Scientist: The target is ribosomal protein L7Ae from Eubacteriales.

Target sequence: MKNQVLSLLGIARRAGRLSLGHDAVDEALKKREAKLIILARDVSARTATHAQKAAQQAEIPCLALADGMEEIGMALGKKAGVIAVNDQGFAKRLTELANEAADKREG

Starting minibinder sequence: QRLEKLFSLEEGDIKINLYILGEAGKDEYLLLARVFYRKGKNEKFKDIFLSAWKAVPLSDDPKENRKVLKESAKEVLEFAKKIIKKQQ

A model of the two together, with the target as the first chain:
Amino acid sequence: MKNQVLSLLGIARRAGRLSLGHDAVDEALKKREAKLIILARDVSARTATHAQKAAQQAEIPCLALADGMEEIGMALGKKAGVIAVNDQGFAKRLTELANEAADKREG
Amino acid sequence: QRLEKLFSLEEGDIKINLYILGEAGKDEYLLLARVFYRKGKNEKFKDIFLSAWKAVPLSDDPKENRKVLKESAKEVLEFAKKIIKKQQ
Repeated sequence: MKNQVLSLLGIARRAGRLSLGHDAVDEALKKREAKLIILARDVSARTATHAQKAAQQAEIPCLALADGMEEIGMALGKKAGVIAVNDQGFAKRLTELANEAADKREG
Repeated sequence: QRLEKLFSLEEGDIKINLYILGEAGKDEYLLLARVFYRKGKNEKFKDIFLSAWKAVPLSDDPKENRKVLKESAKEVLEFAKKIIKKQQ
């Protein structure tokens, strides 16, 4: 089974277009570089709430993945619960893929 | 994990579905919002974005829960209007 979201995240990381973890994500938001915030499935509610509030203030979506930090860590080479995507093209494509996955989950 | 729709709000050309993303604490749940947009009433709704939303209290009281979910959906609606306007 191919996970297109994680595959694209891997490509985006190798292209230098991701910020991983709380501090890097906050910096990307302050610099207005972040175009999309991504949450792992299994982040704490506190982490998710903080990230959602920050994304809302920056007027960008806060995408919740079906994948947990373990799967993300295997795909990226580093575990992260919160990720900023700092490129509009990657952000648009990641959103499209996540929407397709959500359609399948609704039945 | 399947997504079970808790609430739906359709206002004009925007539709919002709300789901539970996870527990945030005792009787408190983090919401997930799917937002759809159509360019006119004869067009199909198209996914715009899927976003974690804020945690809200949900209890055994269906009437209170519906009020909380409706309020959250209205907040998502206003956010969605901003996102859609920026893309035009």

Every structure here, and every gain, loss or lack of change, is computed rather than measured.

What happens with A24→L, in the binder's second strand?

Colleague: It is predicted to weaken binding greatly. A24 only grazes target A45, and with leucine the binder has no reliable placement on the target. There may be too little room for a larger side chain.

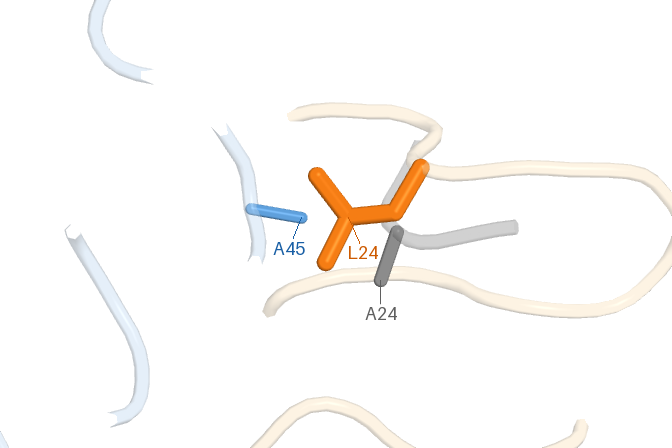
A24→L near target A45, overlaid on the earlier pose, with the old side chain gray, the new one orange and target residues blue. The close-ups each come from a single predicted structure, whose polar contacts are dashed; a bond that most other predictions lack is treated as absent in the text.

Scientist: And R34→H, in the third strand?

Colleague: That mutant is a far poorer predicted binder than the start. R34 rests against target A102 and E106 and forms salt bridges with D103 and E106. Histidine is shorter and mostly uncharged, so it probably cannot serve this acidic patch, and no convincing complex emerges.

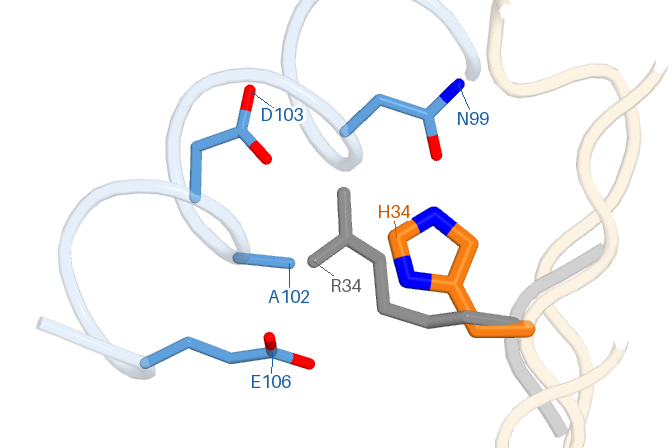
R34→H overlaid on the earlier pose, beside target N99, A102, D103 and E106.

Scientist: What about R2→T/R34→K/I48→Q?

Colleague: It comes out far behind in the prediction, with no dependable binding geometry. Binder R2 originally brushes the target's C-terminal residues, and I48 skims target T95 and N99. Lysine keeps the charge of R34 but lacks its broad hydrogen-bonding group. That could matter, though the three effects cannot be separated.

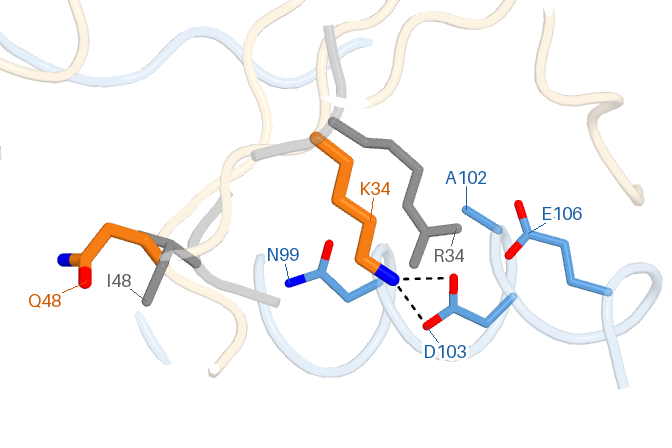
R34→K/I48→Q with target N99, A102, D103 and E106.

Scientist: How does L3→Y/R34→H/K54→H fare?

Colleague: It is expected to reduce affinity sharply. In the start, binder L3 lies against target R105 and E106, while K54 hardly reaches target Q52. The mutant cannot be placed with confidence. Since R34→H does that alone, we learn little about the other mutations.

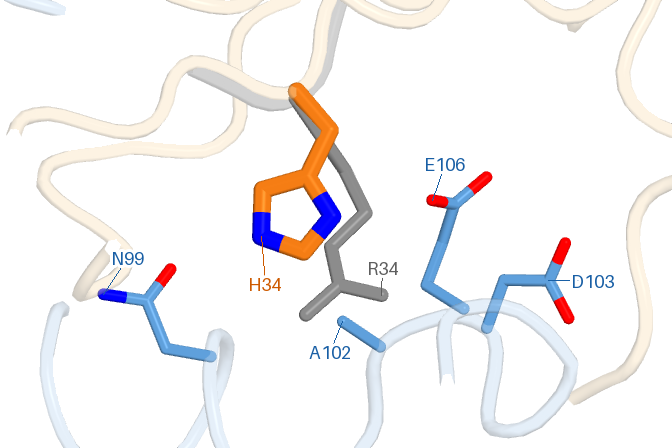
The R34→H mutation facing target N99, A102, D103 and E106.

Scientist: And R2→Y/D47→L/W53→A?

Colleague: Predicted binding is much weaker, so the start remains the running best. In the binder's fourth strand, D47 touches target N99 and W53 leans on target Q56. Removing the large aromatic ring may cost packing, but the mutant's position is too uncertain to blame any one change.

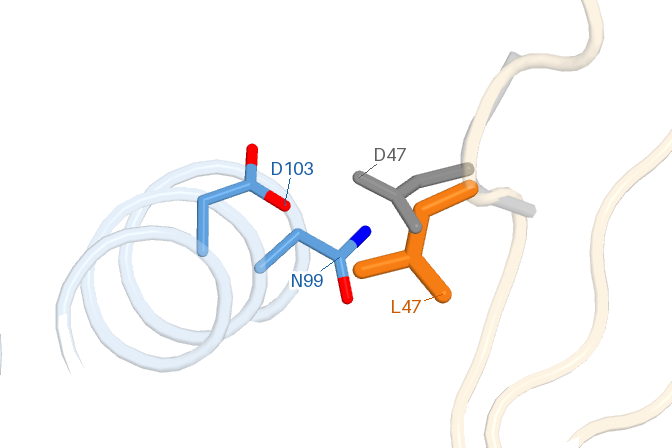
D47→L overlaid on the earlier pose, near target N99 and D103.

Scientist: What does E28→Y/S51→T/K54→P do?

Colleague: It is predicted to strengthen binding and becomes the running best. T51 keeps serine's hydrogen bond to the target C62 backbone and, with its extra methyl group, also meets target P61. P54 settles against target Q52 and K53, where lysine made only glancing contact with Q52. Binder L50 gains contact with target A98, and A52 with target Q52. Position 28 has no lasting contact either way. Threonine suits strands and proline stiffens loops, so this edge may be better organized, but the credit belongs to the set.

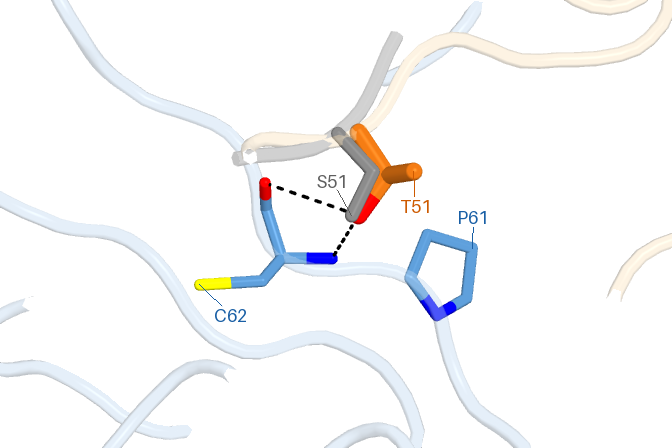
S51→T beside target P61 and C62.

Scientist: On that background, what about Q1→A?

Colleague: It falls far behind in the prediction. The backbone hydrogen bond to target R105 survives, while binder L30 loses contact with target A48, and P54 with target K53. These small, distant changes do not readily explain the drop.

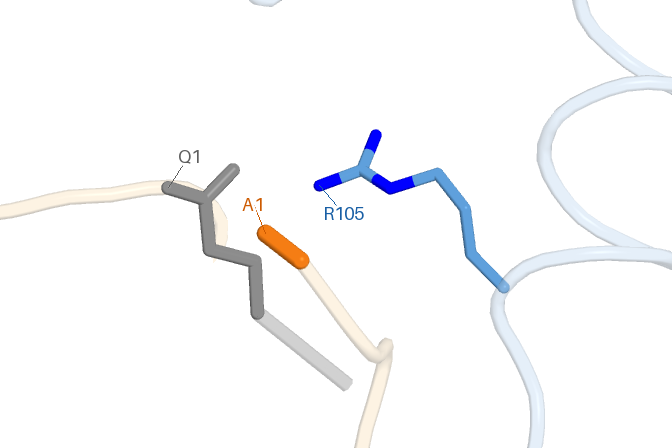
Q1→A next to target R105.

Scientist: And K82→R, in the binder's helix?

Colleague: A large loss of affinity is expected. K82 lies against target E59, whereas the arginine mutant has no trustworthy bound arrangement. The charge is unchanged, so the bulkier tip may fit poorly, though the contacts do not establish that.

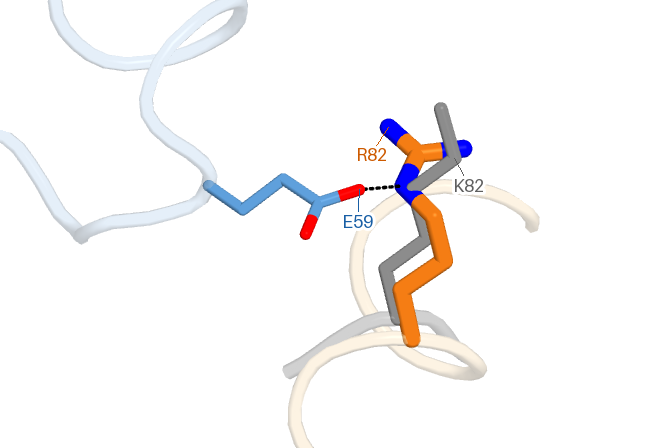
K82→R with target E59.

Scientist: What happens with D47→P?

Colleague: This is a far better predicted binder, and it becomes the running best. Aspartate puts a negative charge near target D103. Proline removes it while still touching target N99. Binder R34 also gains hydrogen bonds to the side chain and backbone of N99, and I83 reaches target P61. Relief of charge repulsion is a plausible cause, perhaps helped by proline's rigidity. The earlier leucine also removed the charge, but came with other mutations. The contacts lost with Q1→A disappear here too, so they seem dispensable.

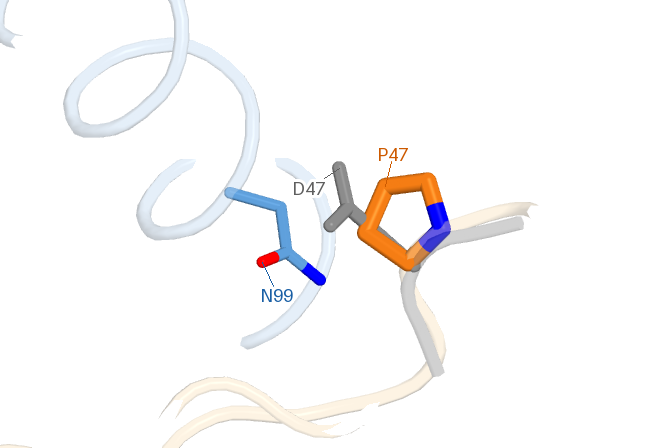
D47→P against target N99.

Scientist: From there, how does R34→K/P47→S/I48→V compare?

Colleague: It is predicted to weaken binding substantially. K34 retains the salt bridges to target D103 and E106 but loses arginine's hydrogen bonds to N99 and its contact with A102. S47 scarcely reaches target N99, although V48 gains a backbone hydrogen bond to it and binder L50 now touches it. Charge alone may be insufficient at position 34, but losing the proline could also contribute.

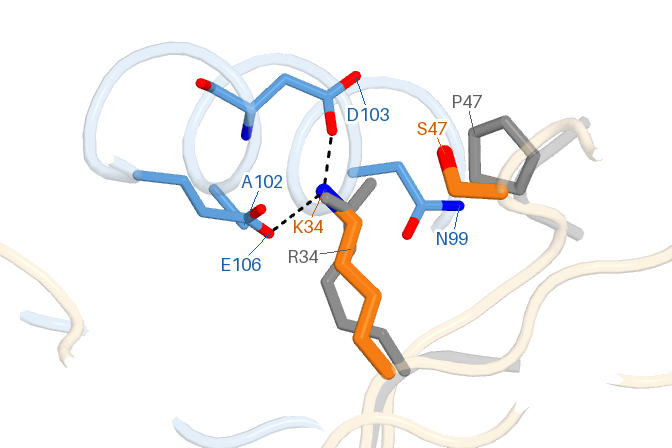
R34→K/P47→S with target N99, A102, D103 and E106.

Scientist: And I48→N?

Colleague: That is expected to enhance affinity, and it joins the running best. Isoleucine only skims target T95 and N99, while N48 makes a backbone hydrogen bond to N99. Binder I83 loses its contact with target P61. Because the new bond uses the backbone, asparagine may help by letting the strand sit differently. Valine made that bond in a much poorer mutant, so it guarantees nothing.

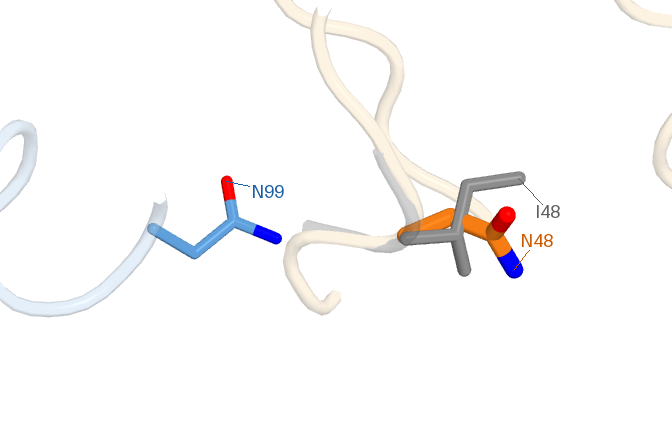
I48→N beside target N99.

Scientist: What about K86→R, in the binder's helix?

Colleague: Predicted binding is essentially unchanged, so K86 stays. Both residues lie along target E59, form a salt bridge with it and hydrogen-bond to its backbone. Either long, positive side chain appears adequate here.

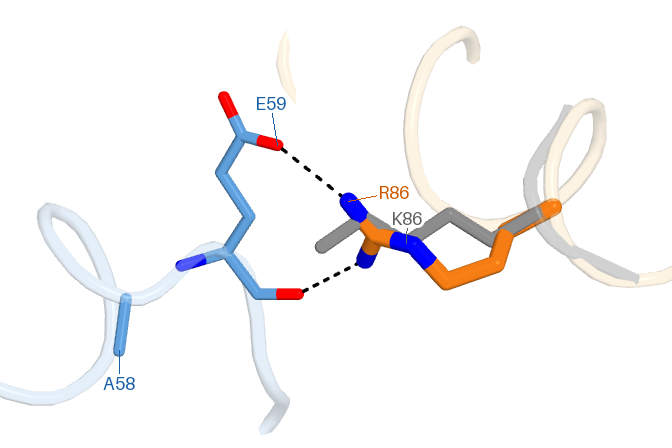
K86→R near target A58 and E59.

Scientist: How about L3→K, in the N-terminal loop?

Colleague: It comes out behind in the prediction. L3 nestles against target A102, R105 and E106, and its backbone hydrogen-bonds to that of R105. Lysine only brushes R105. Binder Q1 also loses its bond to R105, and R34 its bond to the target N99 backbone. Leucine probably covers the nonpolar parts of this helix, whereas lysine brings a like charge toward the target's arginine.

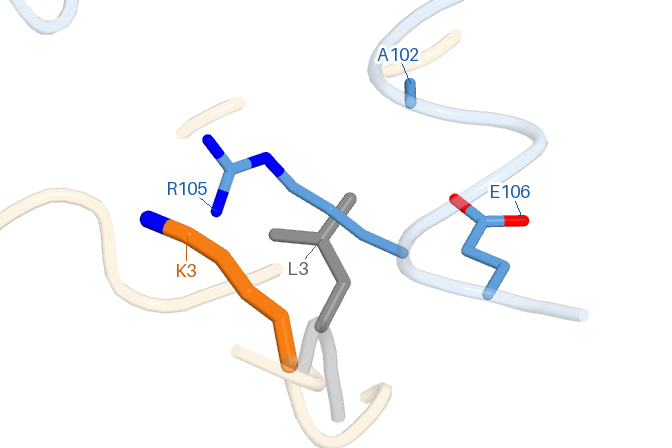
L3→K with target A102, R105 and E106.

Scientist: And Q1→E?

Colleague: Expected affinity stays about level, and Q1 is retained. The backbone hydrogen bond to target R105 persists, with no new salt bridge. Alanine kept that bond too, so a longer polar side chain may matter for reasons the contacts do not show.

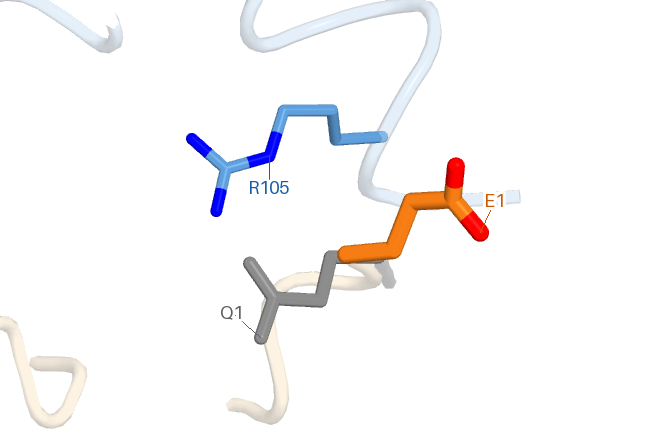
Q1→E beside target R105.

Scientist: What does R34→A/L50→Y/I83→Y give?

Colleague: A much poorer predicted binder, without a credible docked structure. Alanine cannot reproduce R34's polar network. Binder L50 normally fits against target L63 and A98, and I83 against target E59 and I60. Tyrosines might crowd both sites, but neither is tested alone.

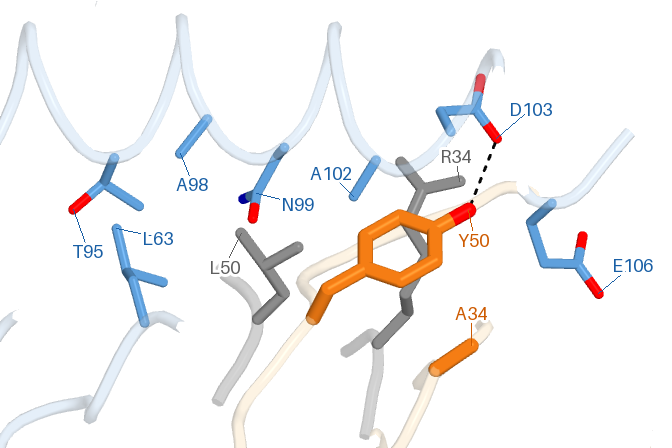
R34→A/L50→Y among target L63, T95, A98, N99, A102, D103 and E106.

Scientist: And Y19→V, in the second strand?

Colleague: It is expected to reduce affinity markedly. Y19 both rests on target E106 and hydrogen-bonds to it. Valine makes no sustained target contact, and binder L3 loses touch with target A102. Tyrosine's reach and hydroxyl group probably help secure this end of the target helix.

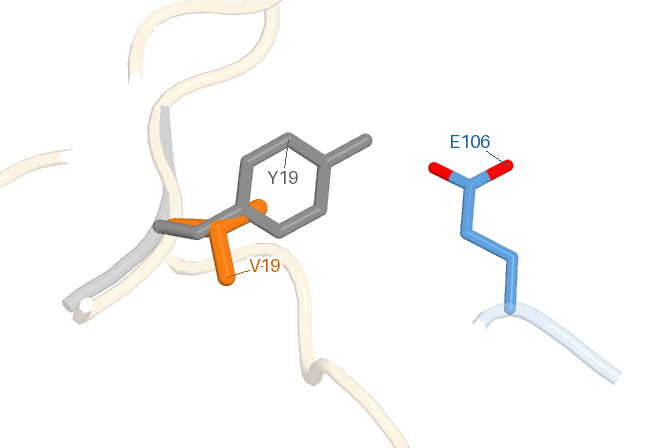
Y19→V facing target E106.

Scientist: How does R34→W/K82→L/I83→H do?

Colleague: The prediction puts it far behind the running best. W34 covers target A102, D103 and E106 and hydrogen-bonds to N99, but forms no salt bridges. L82 gives up lysine's salt bridge to target E59, and position 83 shifts from target E59 and I60 to P61. Binder L50 and A52 gain contacts with target A102 and C62, respectively. The added packing apparently cannot replace the lost charge pairing.

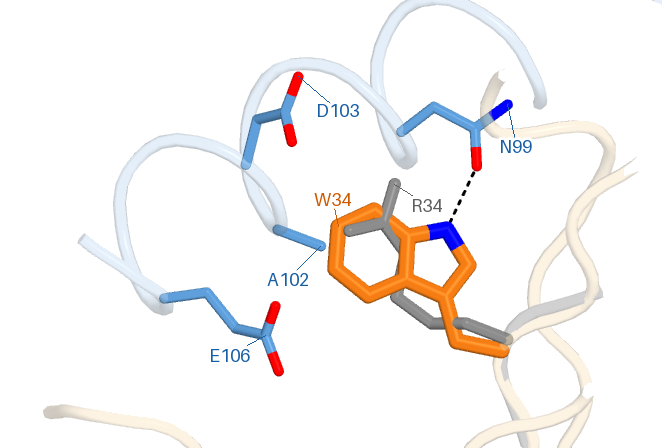
R34→W against target N99, A102, D103 and E106.

Scientist: What about Y19→T/R34→L/A52→S?

Colleague: Binding is predicted to weaken severely, and the mutant's placement is unresolved. Threonine and leucine replace side chains that both engage target E106, which probably hurts. Binder A52 touches target Q52 and pairs with the C62 backbone, but serine's own effect is unknown.

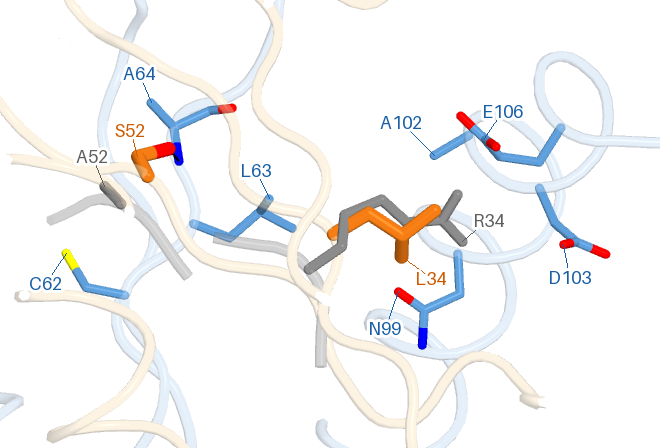
R34→L/A52→S with target C62, L63, A64, N99, A102, D103 and E106.

Scientist: Which design ranks best overall?

Colleague: The one carrying E28→Y/D47→P/I48→N/S51→T/K54→P. It is a far better predicted binder than the start, with a confidently modelled interface.

Its sequence is: QRLEKLFSLEEGDIKINLYILGEAGKDYYLLLARVFYRKGKNEKFKPNFLTAWPAVPLSDDPKENRKVLKESAKEVLEFAKKIIKKQQ

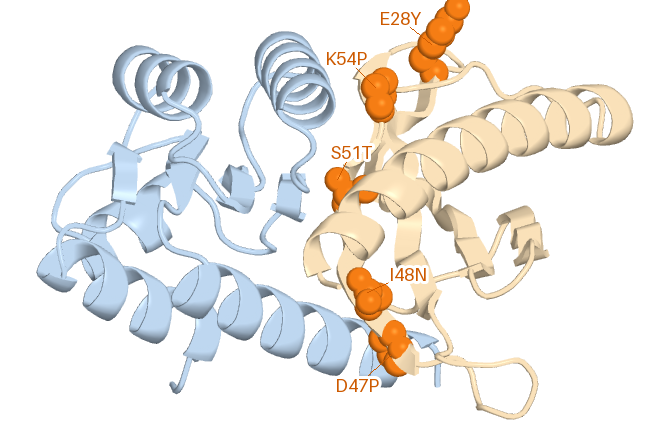
The whole final complex, with the target pale blue, the binder pale orange and side chains that differ from the start as orange spheres.

Scientist: So what does this target want from a binder?

Colleague: Along the target's C-terminal helix, the predictions favor arginine at binder position 34, pairing with target D103 and E106 while hydrogen-bonding to N99. They also favor tyrosine at 19 to reach target E106, leucine at 3 for nonpolar cover, and glutamine or glutamate at 1. Near target N99, proline is preferred to aspartate at 47, and asparagine to isoleucine at 48.

Beside the target's strand, the favored design pairs the backbone of binder A52 with target C62 and packs through F49, L50, T51, W53 and P54, although T51 and P54 are supported only together with Y28. Target E59 is best met by positive side chains, lysine at binder position 82 and either lysine or arginine at 86.

The predictions argue against replacing binder R34, shortening Y19 or Q1, putting leucine at 24 or arginine at 82, and placing like charges near target D103 or R105.